# Reading a minibinder interface on a MazG domain

The target was an NTP pyrophosphohydrolase MazG putative catalytic core domain-containing protein from Pseudomonadota.

Target sequence: MINNEQHNTPVSVTPTDSFQSCVQPWMMACFGAKISADGAERNHRFLEESLELVQACGCTASEAHQLVDYVYGRPVGERAQEVGGVMVTLAALCLAQGLDMQAAGEMELARIWTKVEAIRAKQAAKPKHSPLPAAIPQMAPGSTP

Starting 63-residue minibinder: VRLSASSLDALRQFLEYGQDGNAQFEASLARFFARRGHAPLFAEIAELNRRGEFSEAVIERYA

The two are predicted to dock like this:
Amino acid sequence: MINNEQHNTPVSVTPTDSFQSCVQPWMMACFGAKISADGAERNHRFLEESLELVQACGCTASEAHQLVDYVYGRPVGERAQEVGGVMVTLAALCLAQGLDMQAAGEMELARIWTKVEAIRAKQAAKPKHSPLPAAIPQMAPGSTP
Amino acid sequence: VRLSASSLDALRQFLEYGQDGNAQFEASLARFFARRGHAPLFAEIAELNRRGEFSEAVIERYA
């Protein structure tokens, strides 16, 4: 008789769990605590994905560059207030595009659970001192900012 | 019942990846449907999938 002393951790899924809280287990599965908490890495991934979104919605590189100059020519805002601004403007963009913001986020989270092993392999092979910044593609040296 | 475009896309994603045995993927989709009042529907879809009976034809019932 095989006695299974291991207990599977129950997958606790409730309709009231916030999307933010549902992302954390995925982050831990892919990256662990140190990389998940790396502020620069979080900035780069968020900015890269944000640019991909507006590009899909018709924003041009020229428009993006002009906005970079505008933002970085102004005083730094408060982080919590800026998070609120990001949420409001993302919702407005989704409304304009006929997209369901919450559904899109939940579907993407589901999808990337299928990618955990590939993401872990990619992260393990990455040079320790070379997170690719979202703003620095592999460009010829000597390009002027 | 007629599902939204995003819910139909979720079923198509389940068709593509649902045979991989990824418990977190399935739990994420269960949460998606539960939040939209469709928990029993997804439970039925997941059961069909376990029996190898989930297909595009099943999805079309909700289009």

The site centered on a helical stretch of the target. There, Ala103, Met107, Leu109, Ala110 and Trp113 offered nonpolar surface among the charged Glu106, Arg111 and Lys115, with Asp100 in a nearby loop. The target's Cys22 and a loop running from Val11 to Ser18 formed one edge. The binder made most of its contacts through helix 2, with others from helix 1 and the connecting loop.

All structures and outcomes here are a model's predictions, plausible but untested by experiment.

## 1. Arg35Ile

In the starting design, Arg35 on binder helix 2 formed a salt bridge with target Glu106 and a hydrogen bond to the backbone of target Asp17. Replacing it with isoleucine was computed to be unfavorable, so the start remained the running best. The mutant could not be placed reliably on the target, but isoleucine's side chain can make neither polar interaction, which probably explains the loss.

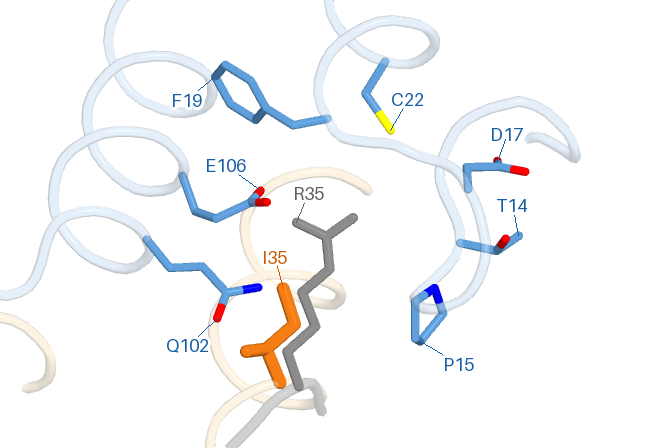
Arg35Ile near target Asp17 and Glu106, with the old side chain in gray, the new one in orange and target residues in blue. Only one of the repeated predictions is pictured each time, with dashes for its possible hydrogen bonds; the discussion ignores those that don't recur across predictions.

## 2. Phe25Ile

Phe25, also on binder helix 2, rested against target Ala110 and Thr114. The change to isoleucine was computed to be unfavorable and was dropped. No dependable binding geometry emerged. Both residues are hydrophobic, but a short, branched side chain may fail to cover the surface that a flat ring reaches.

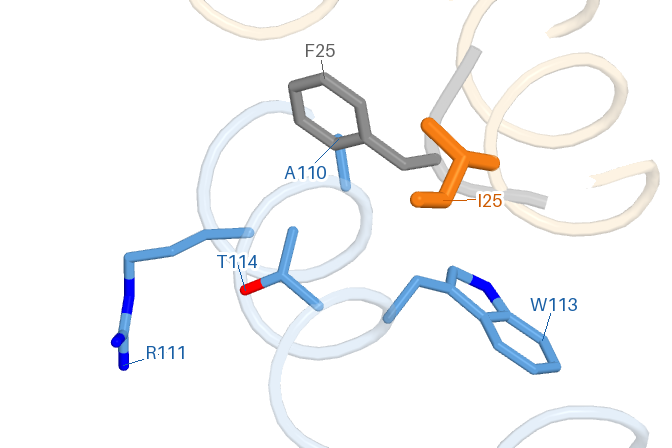
Phe25Ile beside target Ala110, Trp113 and Thr114.

## 3. Arg31Glu

This mutation reversed the charge of binder Arg31, which reached from helix 2 to target Val13 and Cys22. It was computed to be unfavorable, and arginine stayed. The modelled complex was too uncertain to show new contacts, though an acid may be poorly suited to a region that includes target Asp17 and Glu106.

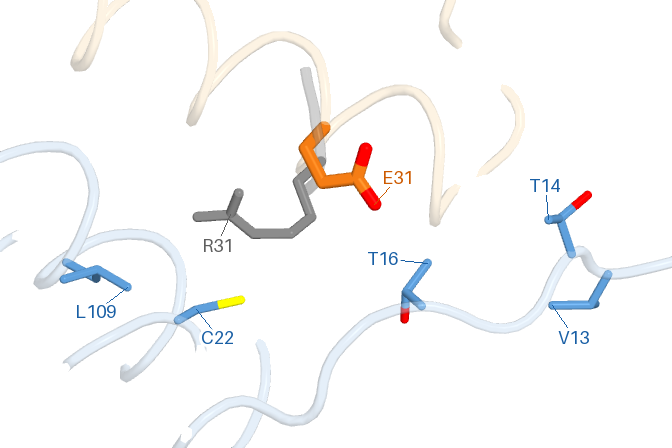
Arg31Glu with target Val13, Thr14 and Cys22.

## 4. Ser28Thr

Binder Ser28 lay on helix 2 against target Ala110, and threonine added a methyl group while keeping a hydroxyl. The mutant was computed to be favorable and became the running best. Thr28 touched target Leu109 as well as Ala110 and hydrogen-bonded to target Trp113. It probably filled a small space more completely, with the branch helping to orient the hydroxyl.

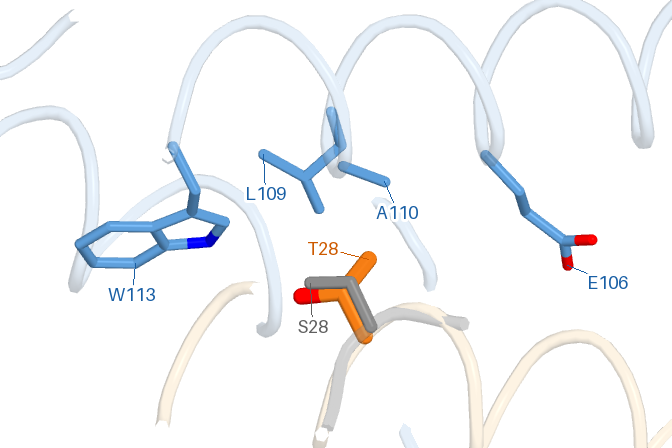
Ser28Thr among target Leu109, Ala110 and Trp113.

## 5. Arg35Ile

Isoleucine again replaced binder Arg35, now with Thr28 present. Here the arginine lay against target Pro15, hydrogen-bonded to the target backbone at Pro15 and Asp17, and paired with target Glu106. Computed to be unfavorable, the mutation was discarded. Ile35 kept only the packing against Pro15. Binder Arg31 took over the bonds to Asp17 and Glu106, but apparently could not fully compensate.

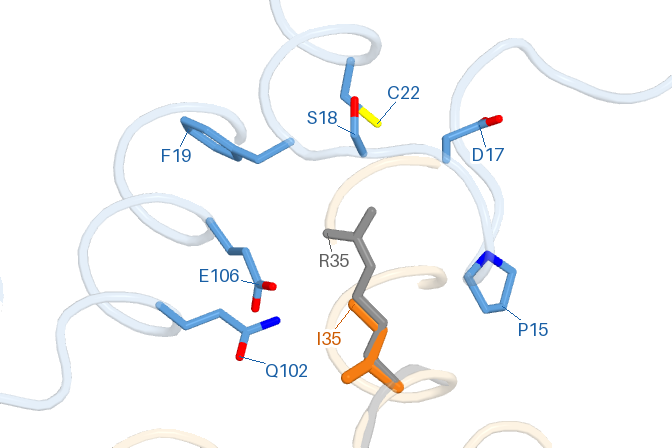
Arg35Ile facing target Pro15, Asp17 and Glu106.

## 6. Thr28Gly

Glycine removed the side chain with which binder Thr28 engaged target Leu109, Ala110 and Trp113. This was computed to be unfavorable, so threonine was retained.

Gly28 only grazed Ala110, and the binder shifted. Its Tyr17 and Phe25 met target Arg111, while its Arg31 and Arg35 lost their packing against target Val13 and Pro15, respectively. Lost contacts and glycine's low helix propensity may both have contributed.

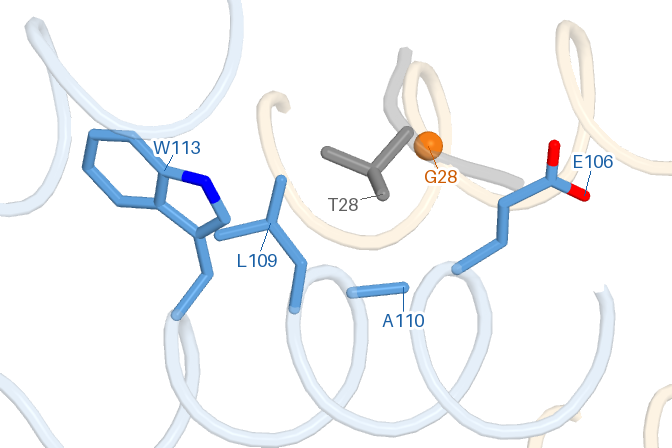
Thr28Gly opposite target Leu109, Ala110 and Trp113.

## 7. Phe32Trp

Phe32 on binder helix 2 sat among target Ala103, Glu106 and Met107. Enlarging it to tryptophan was computed to be strongly unfavorable, and the running best stood. The mutant had no trustworthy docked arrangement. A reasonable inference is that the double ring was too large for a space that fitted phenylalanine closely.

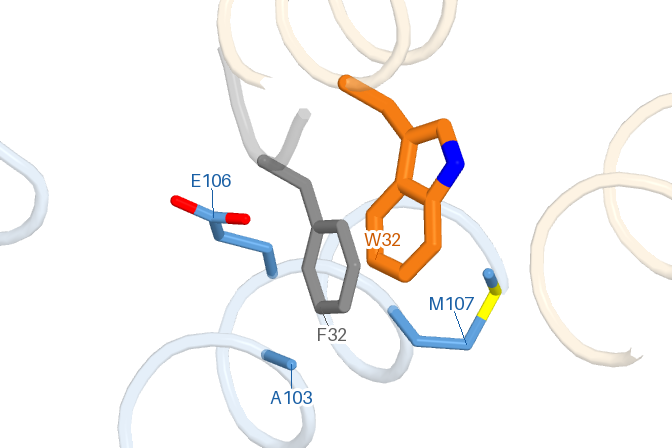
Phe32Trp with target Ala103, Glu106 and Met107.

## 8. Asp9Tyr

On binder helix 1, Asp9 touched target Met107. Tyrosine in its place was computed to be about neutral and was not adopted. Tyr9 touched the same methionine. Elsewhere, binder Leu29 gained contact with Met107 and binder Arg36 lost contact with target Ala103, changes that may have offset each other.

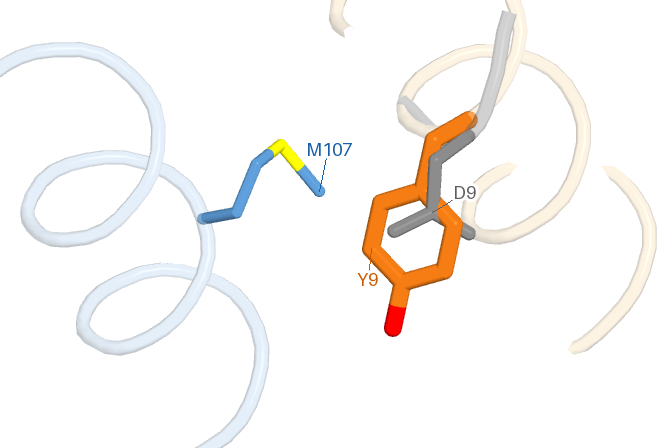
Asp9Tyr next to target Met107.

## 9. Ala27Ile

Binder Ala27, on helix 2, only brushed Val11 and Val13 in the target's loop. Substituting isoleucine made little computed difference, so alanine stayed. Ile27 did settle against Val11, but a contact with a possibly mobile loop at the rim of the site may be worth little.

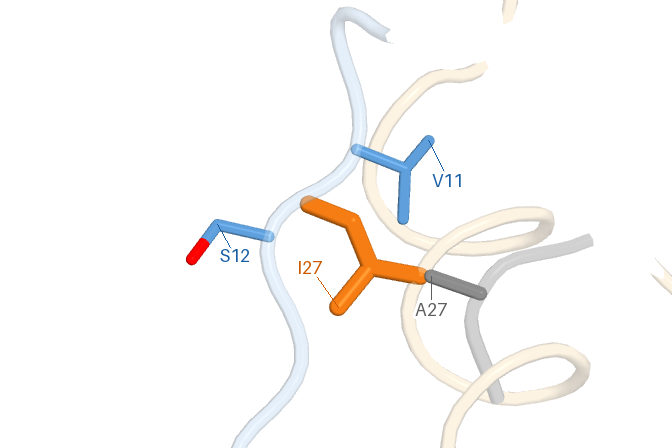
Ala27Ile alongside target Val11 and Ser12.

## 10. Asp20Glu

Asp20, in the loop between binder helices 1 and 2, had no consistent contact with the target. Lengthening it to glutamate was computed to be favorable, and Glu20 joined Thr28 in the running best. The new side chain made only glancing contact with target Thr114, too little to explain the gain.

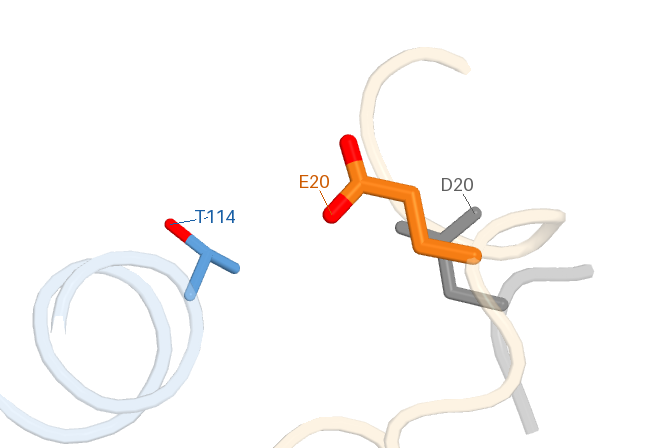
Asp20Glu near target Thr114.

## 11. Phe25Ile

With Glu20 and Thr28 in place, binder Phe25 still covered target Ala110 and Thr114. Isoleucine in this background was computed to be strongly unfavorable and was rejected. Once more the binder could not be positioned with confidence. Losses in both backgrounds suggested that the ring's shape and reach mattered beyond its hydrophobicity.

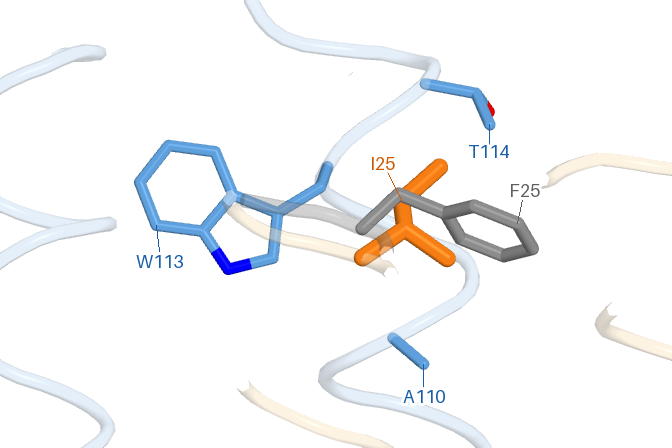
Phe25Ile with target Ala110, Trp113 and Thr114.

## 12. Phe32Tyr

Tyrosine added a hydroxyl to binder Phe32, the ring lodged against target Ala103, Glu106 and Met107. The computed effect was strongly unfavorable, and phenylalanine was kept. Tyr32 touched the same residues, so the contacts alone gave no explanation. The hydroxyl may have been crowded or buried without a partner, consistent with a snug site that also disfavored tryptophan.

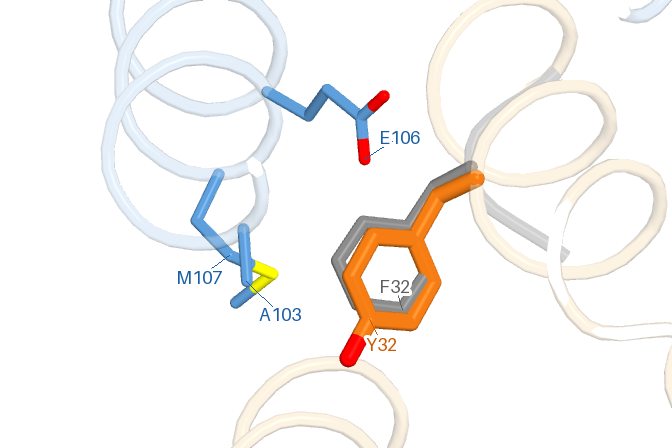
Phe32Tyr among target Ala103, Glu106 and Met107.

## 13. Thr28Ala

Binder Thr28, which contacted target Leu109 and Ala110 and hydrogen-bonded to target Trp113, was trimmed to alanine. This mutant was computed to be strongly unfavorable and was set aside. Only the Ala110 contact survived. Because alanine suits helices well, the loss pointed to threonine's packing and hydroxyl, both of which glycine had also lacked.

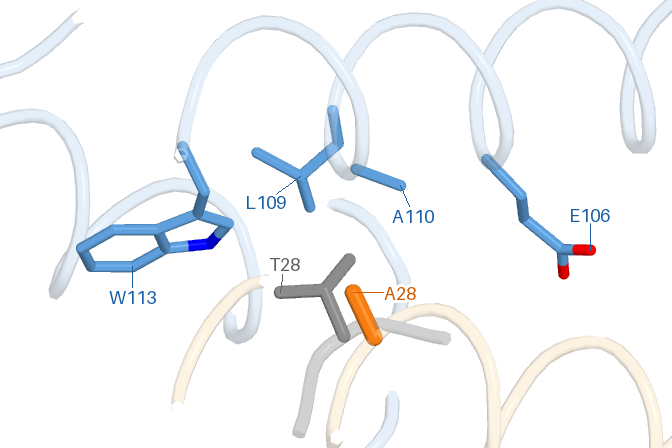
Thr28Ala beside target Leu109, Ala110 and Trp113.

## 14. Asp9His

Histidine replaced binder Asp9, a neighbor of target Met107. The exchange was computed to be unfavorable, leaving aspartate in place. His9 still touched Met107, and the contacts did not reveal why it fared worse when tyrosine had been tolerated.

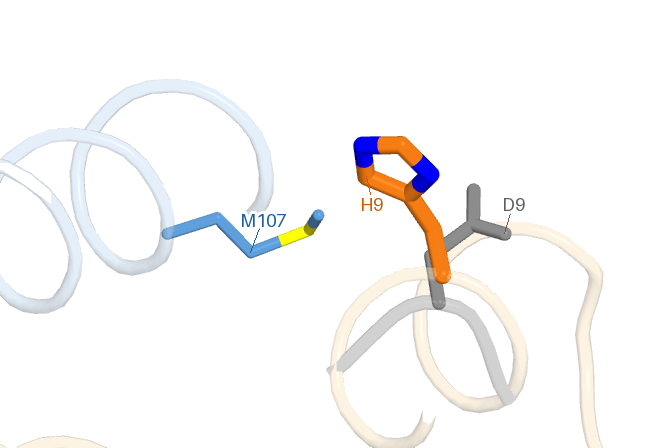
Asp9His with target Met107.

## 15. Gln13Leu

Gln13 on binder helix 1 hydrogen-bonded to the backbone of target Met107 and leaned on target Arg111. Leucine here was computed to be favorable and was carried forward with Glu20 and Thr28.

Leu13 gave up the hydrogen bond but packed against both Met107 and Arg111, while binder Tyr17 gained a hydrogen bond to target Lys115. Leucine probably suited the methionine and the nonpolar stem of the arginine. The lost bond may have been cheap, since a helical backbone already satisfies most of its own hydrogen bonding.

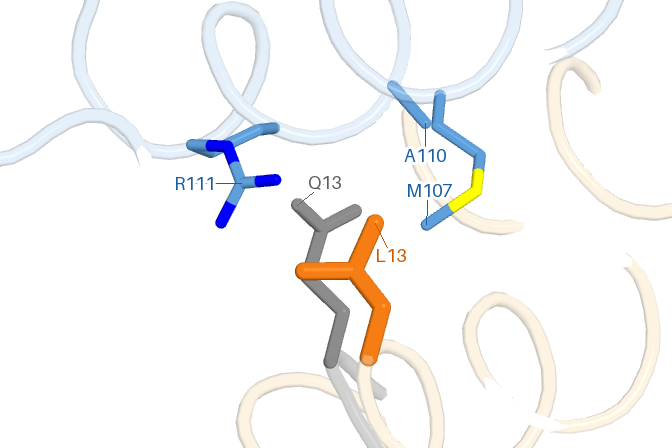
Gln13Leu facing target Met107, Ala110 and Arg111.

## 16. Ser6Asp

Ser6, early in binder helix 1, lightly touched target Asp100, Ala103 and Met107. An aspartate there was computed to be strongly unfavorable and was not kept. Asp6 rested against Ala103 but brought its negative charge close to Asp100, and the repulsion probably outweighed the added packing.

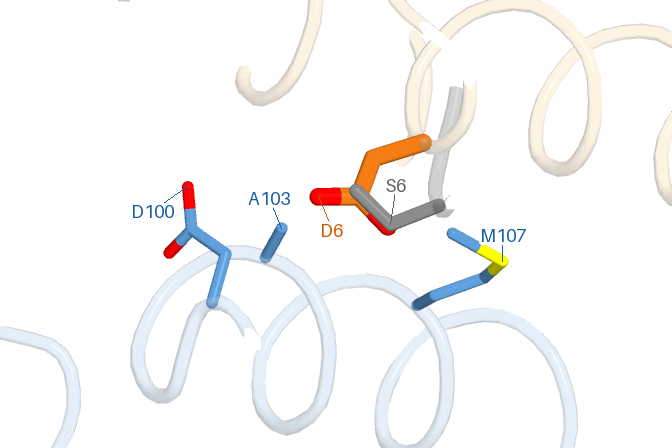
Ser6Asp near target Asp100, Ala103 and Met107.

## 17. Arg36Glu

Arg36 on binder helix 2 formed a salt bridge with target Glu106. Reversing its charge with glutamate was computed to be strongly unfavorable, so the running best was unchanged.

Glu36 lost the bridge and sat near target Asp100. Binder Leu13 and Phe25 gained contacts with target Ala110 and Trp113, respectively. However, binder Asp9 left target Met107, and the hydrogen bonds from binder Tyr17 to target Lys115 and from binder Arg35 to target Pro15 disappeared. Trading attraction for repulsion likely unsettled the wider interface.

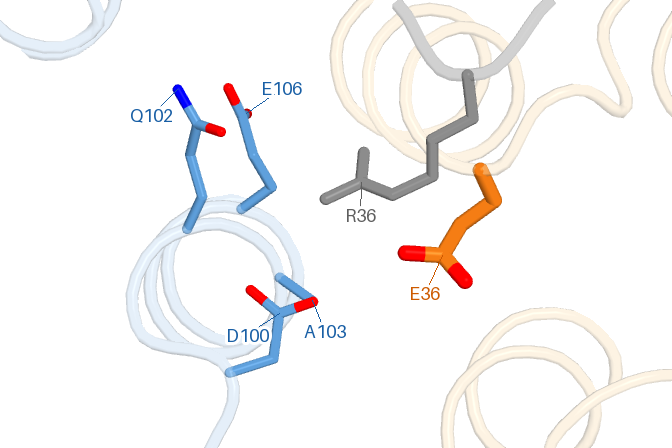
Arg36Glu with target Asp100, Ala103 and Glu106.

## What this target wants from a binder

The best design in the series carried Gln13Leu/Asp20Glu/Ser28Thr. It was computed to be far more favorable than the start, and its interface was predicted with confidence.

Final sequence: VRLSASSLDALRLFLEYGQEGNAQFEATLARFFARRGHAPLFAEIAELNRRGEFSEAVIERYA

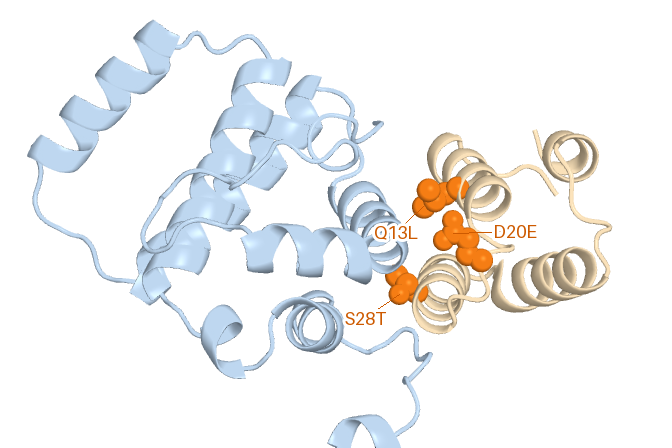
The whole final complex, with the target in pale blue, the binder in pale orange and the Gln13Leu/Asp20Glu/Ser28Thr side chains as orange spheres.

The predictions favored a closely fitted, largely nonpolar core. On binder helix 2, this meant Phe25 over target Ala110 and Thr114, and Phe32 among target Ala103, Glu106 and Met107. Between them, threonine outperformed serine, alanine and glycine at position 28. Its packing against target Leu109 and Ala110 persisted in the final model, whereas its hydrogen bond to Trp113 did not, making packing the safer explanation. On helix 1, leucine was preferred to glutamine at position 13, against target Met107 and Arg111.

Around that core, the predictions favored arginine at binder positions 31, 35 and 36. Arg35 and Arg36 paired with target Glu106, Arg35 also bonded to the target's loop backbone, and Arg31 lay against target Cys22. Glutamate was preferred at binder position 20 for unclear reasons, while larger side chains at 9 and 27 brought no gain.

The changes to avoid for predicted binding were acids at binder positions 6, 31 and 36, isoleucine at 25 or 35, a smaller residue at 28, and tyrosine or tryptophan at 32.